# Tuning a nanobody against a VapC family toxin

The surface this nanobody covers is mostly helical, with short loops alongside, and it mixes hydrophobic side chains with charged ones. It belongs to a VapC family toxin of a type II toxin-antitoxin system from an unclassified Saccharopolyspora.

Target sequence: MKQYLVDTSVWIDFLRGIPGGSHDVMKDLGQDTDCIATTEPVIMELRAGAVGTRLARIEGTLNRFAQLGVQPTTDFFVAADLYRQVRRNGNTVRSMVDCLIAAVAIRTGATLVHRDRDYALLADIATELRVRSALD

Starting nanobody: QVQLVESGGGLVQAGGSLRLSCAASGSIFDILVMGWYRQAPGKQREVVATSFDEDDLEYADSVKGRFTISRDNDKNTVDLQMNNLKPEDTADYYCRALILTSGGKWGWYWGQGTQVTVSS

Structure prediction before any mutation:
Amino acid sequence: MKQYLVDTSVWIDFLRGIPGGSHDVMKDLGQDTDCIATTEPVIMELRAGAVGTRLARIEGTLNRFAQLGVQPTTDFFVAADLYRQVRRNGNTVRSMVDCLIAAVAIRTGATLVHRDRDYALLADIATELRVRSALD
Amino acid sequence: QVQLVESGGGLVQAGGSLRLSCAASGSIFDILVMGWYRQAPGKQREVVATSFDEDDLEYADSVKGRFTISRDNDKNTVDLQMNNLKPEDTADYYCRALILTSGGKWGWYWGQGTQVTVSS
Repeated sequence: MKQYLVDTSVWIDFLRGIPGGSHDVMKDLGQDTDCIATTEPVIMELRAGAVGTRLARIEGTLNRFAQLGVQPTTDFFVAADLYRQVRRNGNTVRSMVDCLIAAVAIRTGATLVHRDRDYALLADIATELRVRSALD
Repeated sequence: QVQLVESGGGLVQAGGSLRLSCAASGSIFDILVMGWYRQAPGKQREVVATSFDEDDLEYADSVKGRFTISRDNDKNTVDLQMNNLKPEDTADYYCRALILTSGGKWGWYWGQGTQVTVSS
């Protein structure tokens, strides 16, 4: 079964039920709860964004979907390597959290669903990283 | 098979009150989000109120203080108490829910709608 690791902003759009690119991509994906996944770095970004009480509501809902856990040693090392490679390639430096999310997707084989073109840059340096854009 | 069925719409004078109810039925494992949307003539459908949990509620600015959403997880119902109604509240009102079915499937479901008309 193909799994989709969904980025923070796509989760927010989806759970609000707002029409648009994020909603449309999520409708195109499989509808099994094992098909759509979260991870701790995504949850961490939601908590760091702390906009009223909405974060806790979203987090509680996400616990009903598949969870692709961070492997602390492996994923952090891969995230650091991704960060260094993007910088060496002369591209815009990515957030360390985005690199960690990408590391989880690489290890698990999940396709990363996102609204950030910078994940395409990560996919260019890490051929194992599969991405699906929800832009527009 | 999952269904959302609204009830309680009707004609009411401005300043009056109306209570809408929505019941979810079928092969339901869990209801993750329930809420009310509305669509006035010639306008896009908009969110009115959302219940993420029995105590986790959100309202559109235009209805805060006048409308109260409540959810009963035992009955799989969501109600919308509408007080101090204005002609601007005239719309088709739709129940919507994000539902996890017994087979481990998820989806957003719509009710068929119930009409609310607020006269001057």

All structures and effects on binding here are computational predictions, not measurements. Residues are numbered sequentially along each chain rather than by an antibody scheme, and they belong to the binder unless marked as the target's.

At the start, CDR1 lies against target T61, R64 and F65, while CDR2 touches target R57. CDR3 covers target F14 through G17 and pairs its backbone with that of target Q31 and T33.

## D30N and F52W

Q: What happens when CDR1 loses a negative charge through D30N and CDR2 gains a larger ring through F52W?

A: The pair is predicted to boost binding, and both mutations are carried forward. Position 30 trades a salt bridge with target R64 for a hydrogen bond to target T61. Where F52 only grazes target R57, W52 hydrogen-bonds to it through the backbone and rests against target L15, R54 and I58. The broader packing plausibly helps, though neither mutation is tested alone.

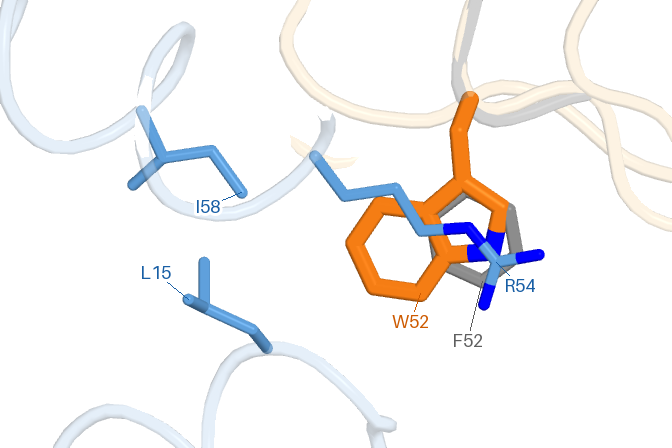
F52W beside target L15, R54 and I58, with the old binder laid onto the new pose, the old side chain gray, the new one orange and target residues blue. Here and below, any dashes link polar atoms that lie close in one sampled model; a bond that most other predictions lack is treated as absent in the text.

## D56S

Q: In this new design, D56 lies against target R54 and forms a salt bridge with it. What does D56S do?

A: It is predicted to diminish binding sharply. The model cannot place the mutant reliably, so its contacts are unknown. A neutral serine cannot balance the arginine's charge, which is a likely cause.

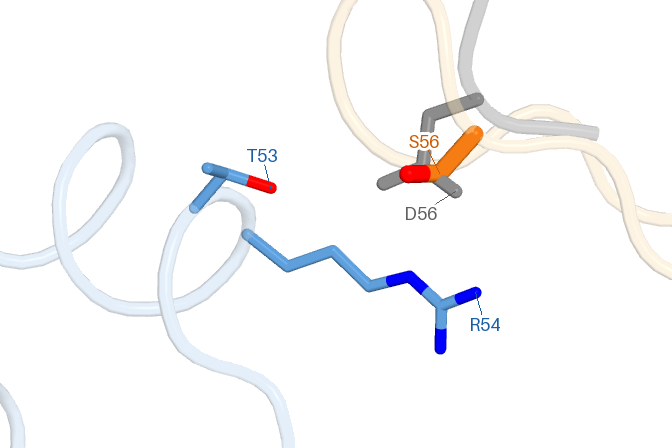
D56S near target T53 and R54, with the mutant laid onto the earlier pose.

## W106L

Q: How does CDR3 respond when W106L swaps a large aromatic for a smaller hydrophobic side chain?

A: Predicted binding gets a boost, so W106L joins D30N and F52W in the best design so far. W106 spreads over target W11, F14, M26, G30, T33, I36 and F65. Leucine settles against target F14, T61 and F65, and its backbone hydrogen bond shifts from target G30 to Q31. K105 gains a hydrogen bond to the backbone of target G30. Leucine touches less, but may fit this hydrophobic patch more comfortably.

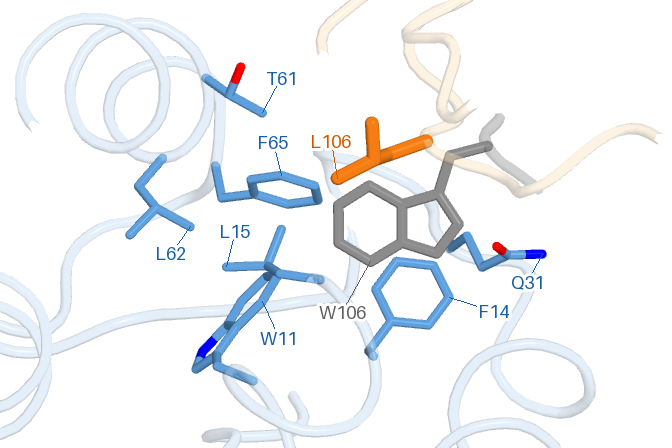
W106L among target W11, F14, Q31, T61 and F65.

## D56S and R96Y

Q: What if D56S is combined with R96Y in CDR3?

A: A large drop in binding is predicted. No dependable pose emerges. The mutations remove both the charge that pairs with target R54 and the arginine that hydrogen-bonds to the backbone of target G17, and either loss could contribute.

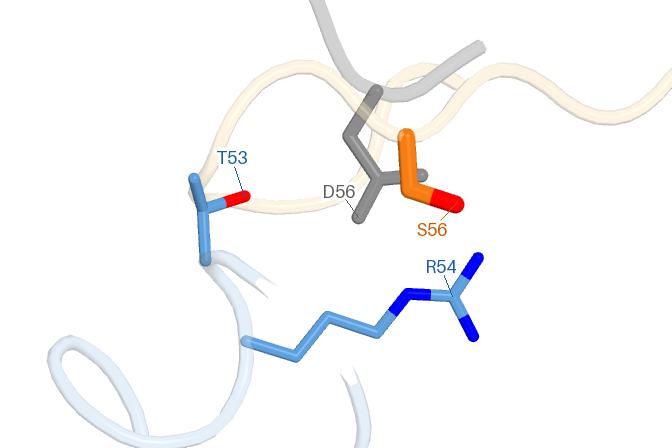
D56S from the double mutant, overlaid on the earlier pose by target T53 and R54.

## D53E and R96Q

Q: D53E lengthens an acid, and R96Q replaces a charged group with an amide. What follows?

A: Together they are predicted to diminish binding. E53 keeps the aspartate's packing and salt bridge with target R57 and also reaches target T53. Q96 loses the bond to target G17 and finds no lasting partner, making it the likelier cause.

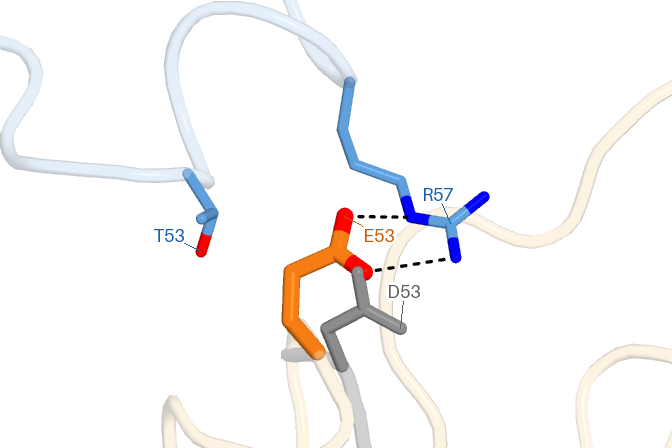
D53E with target T53 and R57.

## W52A and D56Y

Q: What comes of removing one CDR2 ring with W52A and adding another with D56Y?

A: This mutant is expected to bind far more weakly. Its placement is too uncertain to read contacts from. W52 and D56 both lean on target R54 in the best design so far, so the pair probably strips packing and charge pairing from the same spot.

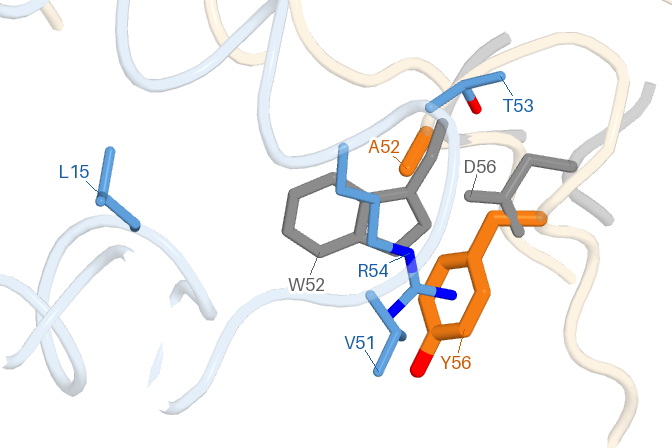
W52A and D56Y laid onto the earlier pose, near target L15, V51, T53 and R54.

## F29D and L32G

Q: How does CDR1 fare with F29D and L32G?

A: The mutations are predicted to diminish binding greatly. D29 forms a salt bridge with target R64, where F29 offers packing. G32 gives up the leucine's contact with target T61 and merely brushes target R57. The new charge pair may be poor compensation for lost hydrophobic surface and a more flexible loop.

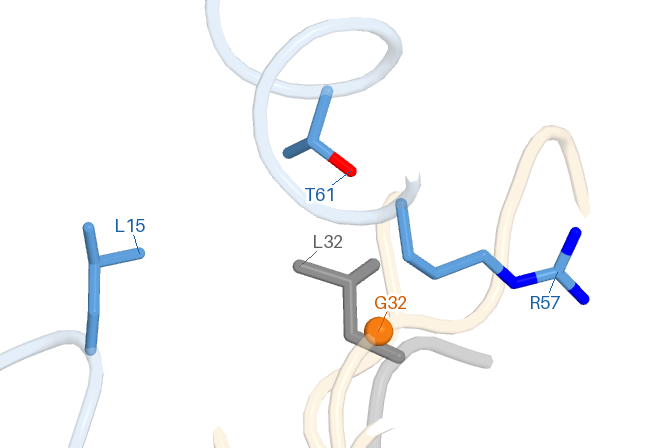
L32G with target L15, R57 and T61.

## I31Y and L106H

Q: What do two polar rings, I31Y and L106H, bring?

A: They bring a steep fall in predicted binding. Position 31 keeps its backbone hydrogen bond to target R57. H106 leaves target T61, stays on target F14 and F65, and adds contacts around target G30, Q31, T33 and I36. Histidine may be too polar for this patch, although I31Y could share the blame.

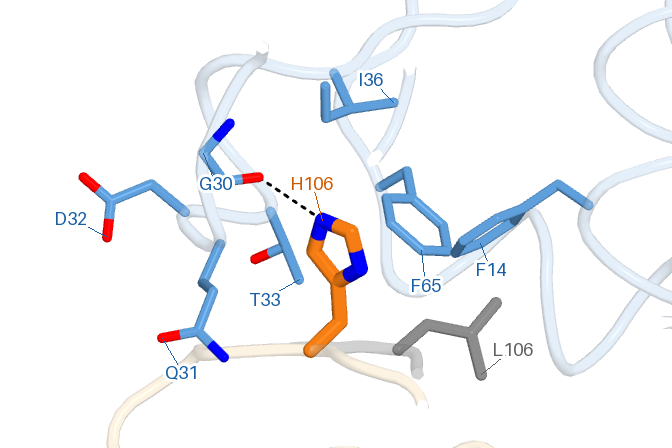
L106H among target F14, G30, Q31, T33, I36 and F65.

## F29P and L32M

Q: Suppose CDR1 takes a rigid proline and a flexible methionine, F29P and L32M. What then?

A: Binding is predicted to diminish. M32 holds on to target T61 and extends to target L15 and I58, but P29 loses the phenylalanine's contact with target R64. That loss, or proline's constraint on the backbone, may outweigh the longer reach.

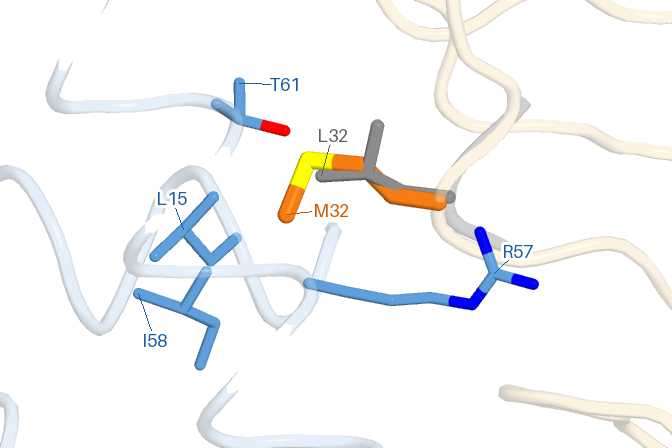
L32M with target L15, R57, I58 and T61.

## L32Q and D56E

Q: What is the effect of a polar side chain from L32Q and a longer acid from D56E?

A: The model predicts diminished binding. Q32 hydrogen-bonds to target T61 in place of the leucine's packing. E56 retains the salt bridge with target R54 but no longer lies against it. Both positions give up close packing, which may explain the result.

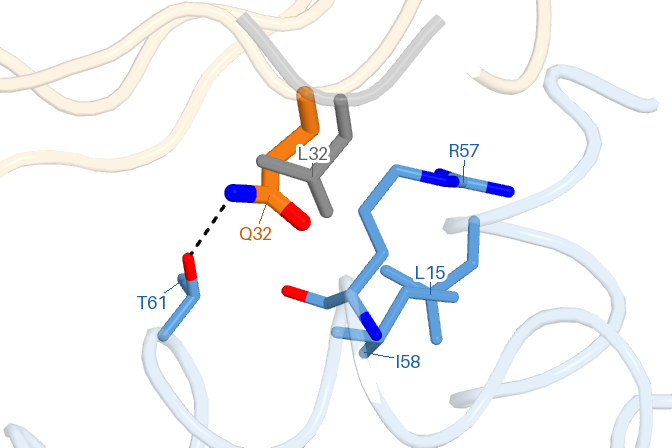
L32Q with target L15, R57, I58 and T61.

## D56S with L106 in place

Q: What does D56S do alone, now that the design carries W106L?

A: It is again predicted to diminish binding, though less severely. This time a pose is available: S56 only skims target V51 and R54, and the salt bridge is gone. This supports the idea that the negative charge matters here.

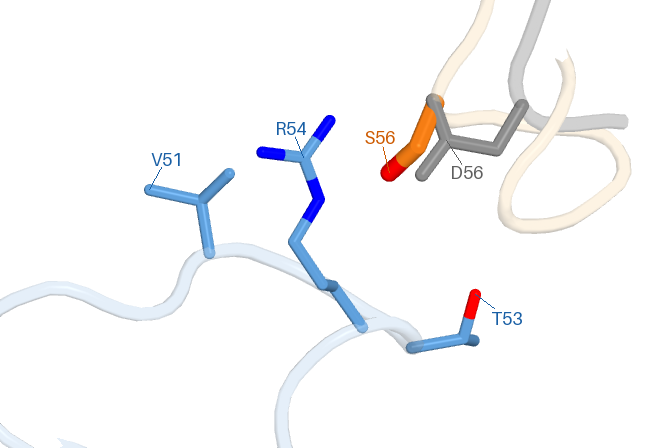
D56S with target V51, T53 and R54.

## R96L

Q: What happens when R96L makes this CDR3 position hydrophobic?

A: Modelled binding falls sharply. Leucine's side chain cannot donate the arginine's hydrogen bond to the backbone of target G17, and it makes no stable contact. Hydrogen bonds from G104 to target T33 and from K105 to target G30 are also lost, so R96 may help position the loop.

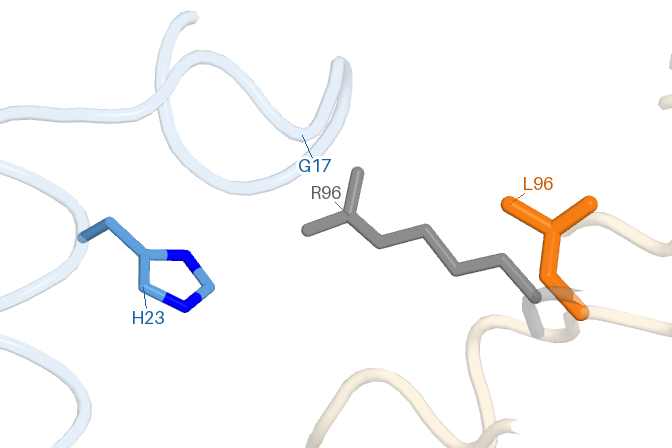
R96L with target G17 and H23.

## W52H

Q: How does the smaller ring of W52H compare with tryptophan?

A: It is predicted to diminish binding by a wide margin. H52 still lies against target R54, but its backbone hydrogen bond to target R57 disappears, and N30 bonds to that arginine instead. Tryptophan's broad, less polar face may seat CDR2 better.

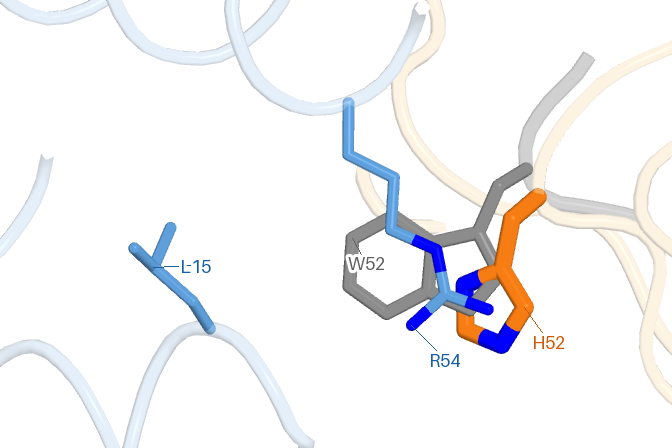
W52H with target L15 and R54.

## L106Y

Q: What does L106Y do by putting an aromatic ring back at this position?

A: A large loss of binding is predicted. Tyrosine keeps target F14 and F65, leaves target T61 and adds target M26, D32, T33 and I36, much like the original tryptophan. The contacts alone do not explain the size of the loss, but a ring may fit less easily than leucine.

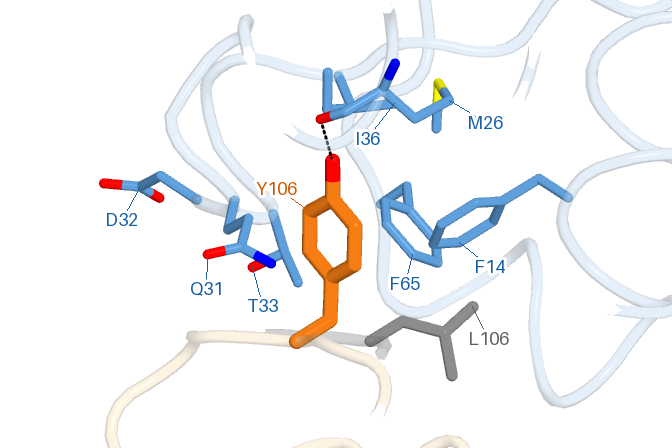
L106Y among target F14, M26, Q31, T33, I36 and F65.

## L32I and R96M

Q: L32I moves a branch, and R96M supplies a long neutral chain. How does the mutant do?

A: Its computed binding is much diminished. I32 touches target T61 as leucine does, whereas M96 loses the bond to target G17. The hydrogen bonds from G104 and K105 that vanish with R96L vanish here too, which points toward position 96.

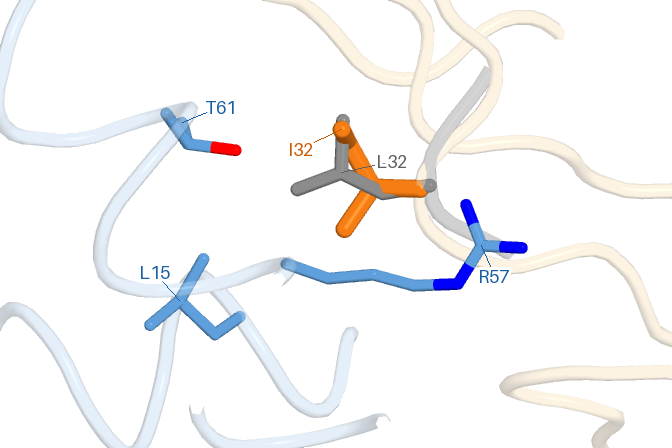
L32I with target L15, R57 and T61.

## D56W

Q: What if D56W offers target R54 an aromatic face instead of an acid?

A: The swap is predicted to diminish binding. W56 lies against target R54 but cannot form the aspartate's salt bridge. That arginine also loses its contact with W52 and its salt bridge with E58, suggesting that the bulky ring disturbs its neighbors.

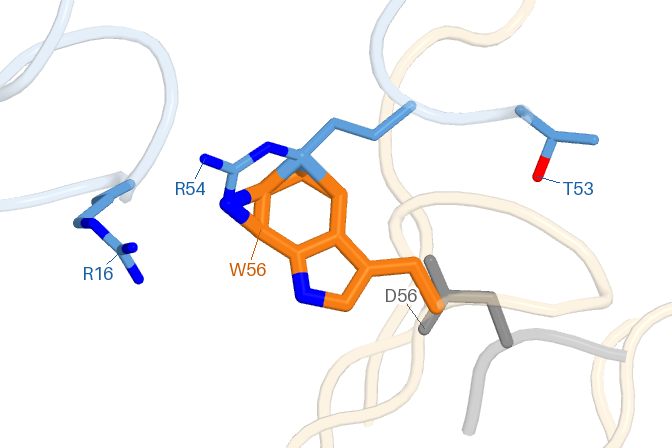
D56W with target R16, T53 and R54.

## E58D and R96Y

Q: What results from shortening an acid with E58D while also making R96Y?

A: Binding is expected to diminish greatly. The model settles on no trustworthy pose. A shorter acid might struggle to reach target R54 as E58 does, and tyrosine may not reproduce the arginine's bond to target G17, but the effects cannot be separated.

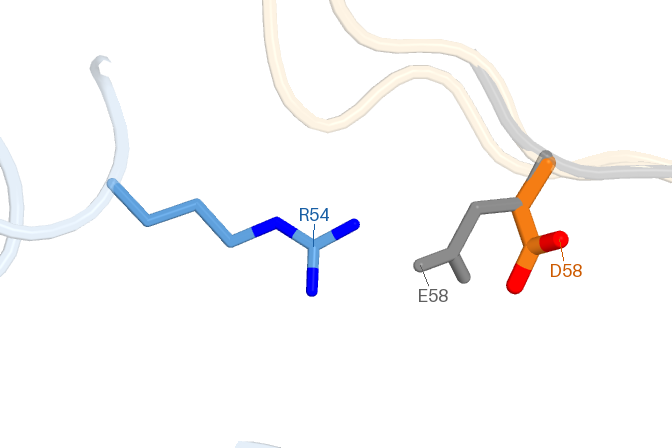
E58D near target R54, with the mutant laid onto the earlier pose.

## G104R and G107L

Q: What happens when two CDR3 glycines acquire side chains through G104R and G107L?

A: The pair is predicted to boost binding greatly, and both mutations are kept. R104 preserves the glycine's backbone hydrogen bonds to target T33 and adds a salt bridge with target D34. G107 hardly reaches target F14 and Q31, whereas L107 nestles against target K27, G30 and Q31.

Elsewhere, E58 gains a salt bridge with target R16 as W108 loses its contact there. W52 regains target L15, and L106 loses its backbone bond to target Q31. Added charge pairing, packing and a stiffer loop could all contribute, and neither mutation can be credited alone.

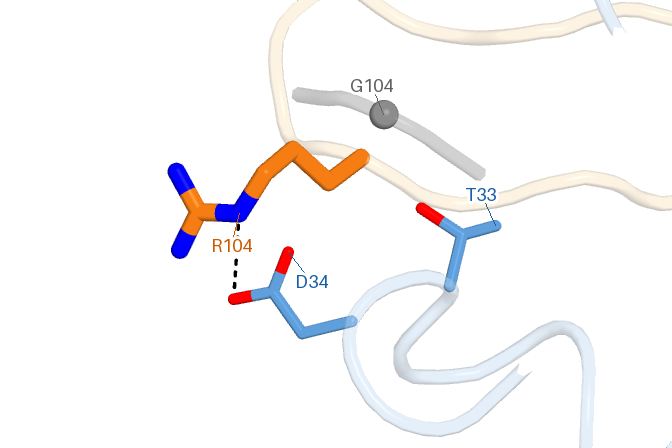
G104R with target T33 and D34.

## The resulting design

The best design overall carries D30N, F52W, G104R, W106L and G107L. It is predicted to bind far better than the starting nanobody, and its interface is modelled with confidence.

Final sequence: QVQLVESGGGLVQAGGSLRLSCAASGSIFNILVMGWYRQAPGKQREVVATSWDEDDLEYADSVKGRFTISRDNDKNTVDLQMNNLKPEDTADYYCRALILTSGRKLLWYWGQGTQVTVSS

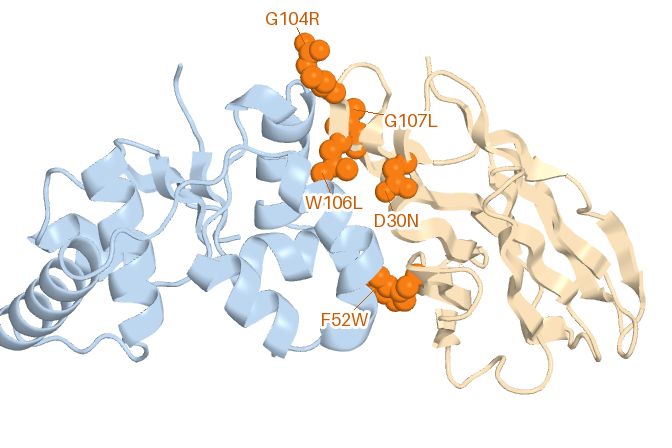
The whole final complex, with the target pale blue, the binder pale orange and side chains that differ from the start as orange spheres.

## What this target wants from a binder

In CDR2, the predictions favor acids facing the target's arginines: D53 for target R57, D56 for target R54, and E58 for target R16 and R54. The evidence is clearest at 56, where serine and tryptophan each diminish predicted binding alone. At 52 they favor tryptophan, which covers target L15, R16, R54 and I58, over histidine.

In CDR3, they favor R96 reaching the backbone of target G17, since every mutant that replaces it fares worse. L98, L106 and W108 surround target F14 with hydrophobic side chains. Of these only 106 is varied, and leucine beats tryptophan and tyrosine despite touching less. A positive charge at 104 near target D34 and a leucine at 107 are favored as a pair.

In CDR1, the favored arrangement has F29 against target R64, with N30 and L32 at target T61, although this rests on double mutants.

Overall, the predictions favor keeping the charged side chains at 56 and 96 and extending CDR3's reach at 104 and 107, while avoiding a smaller side chain at 52 or an aromatic ring at 106.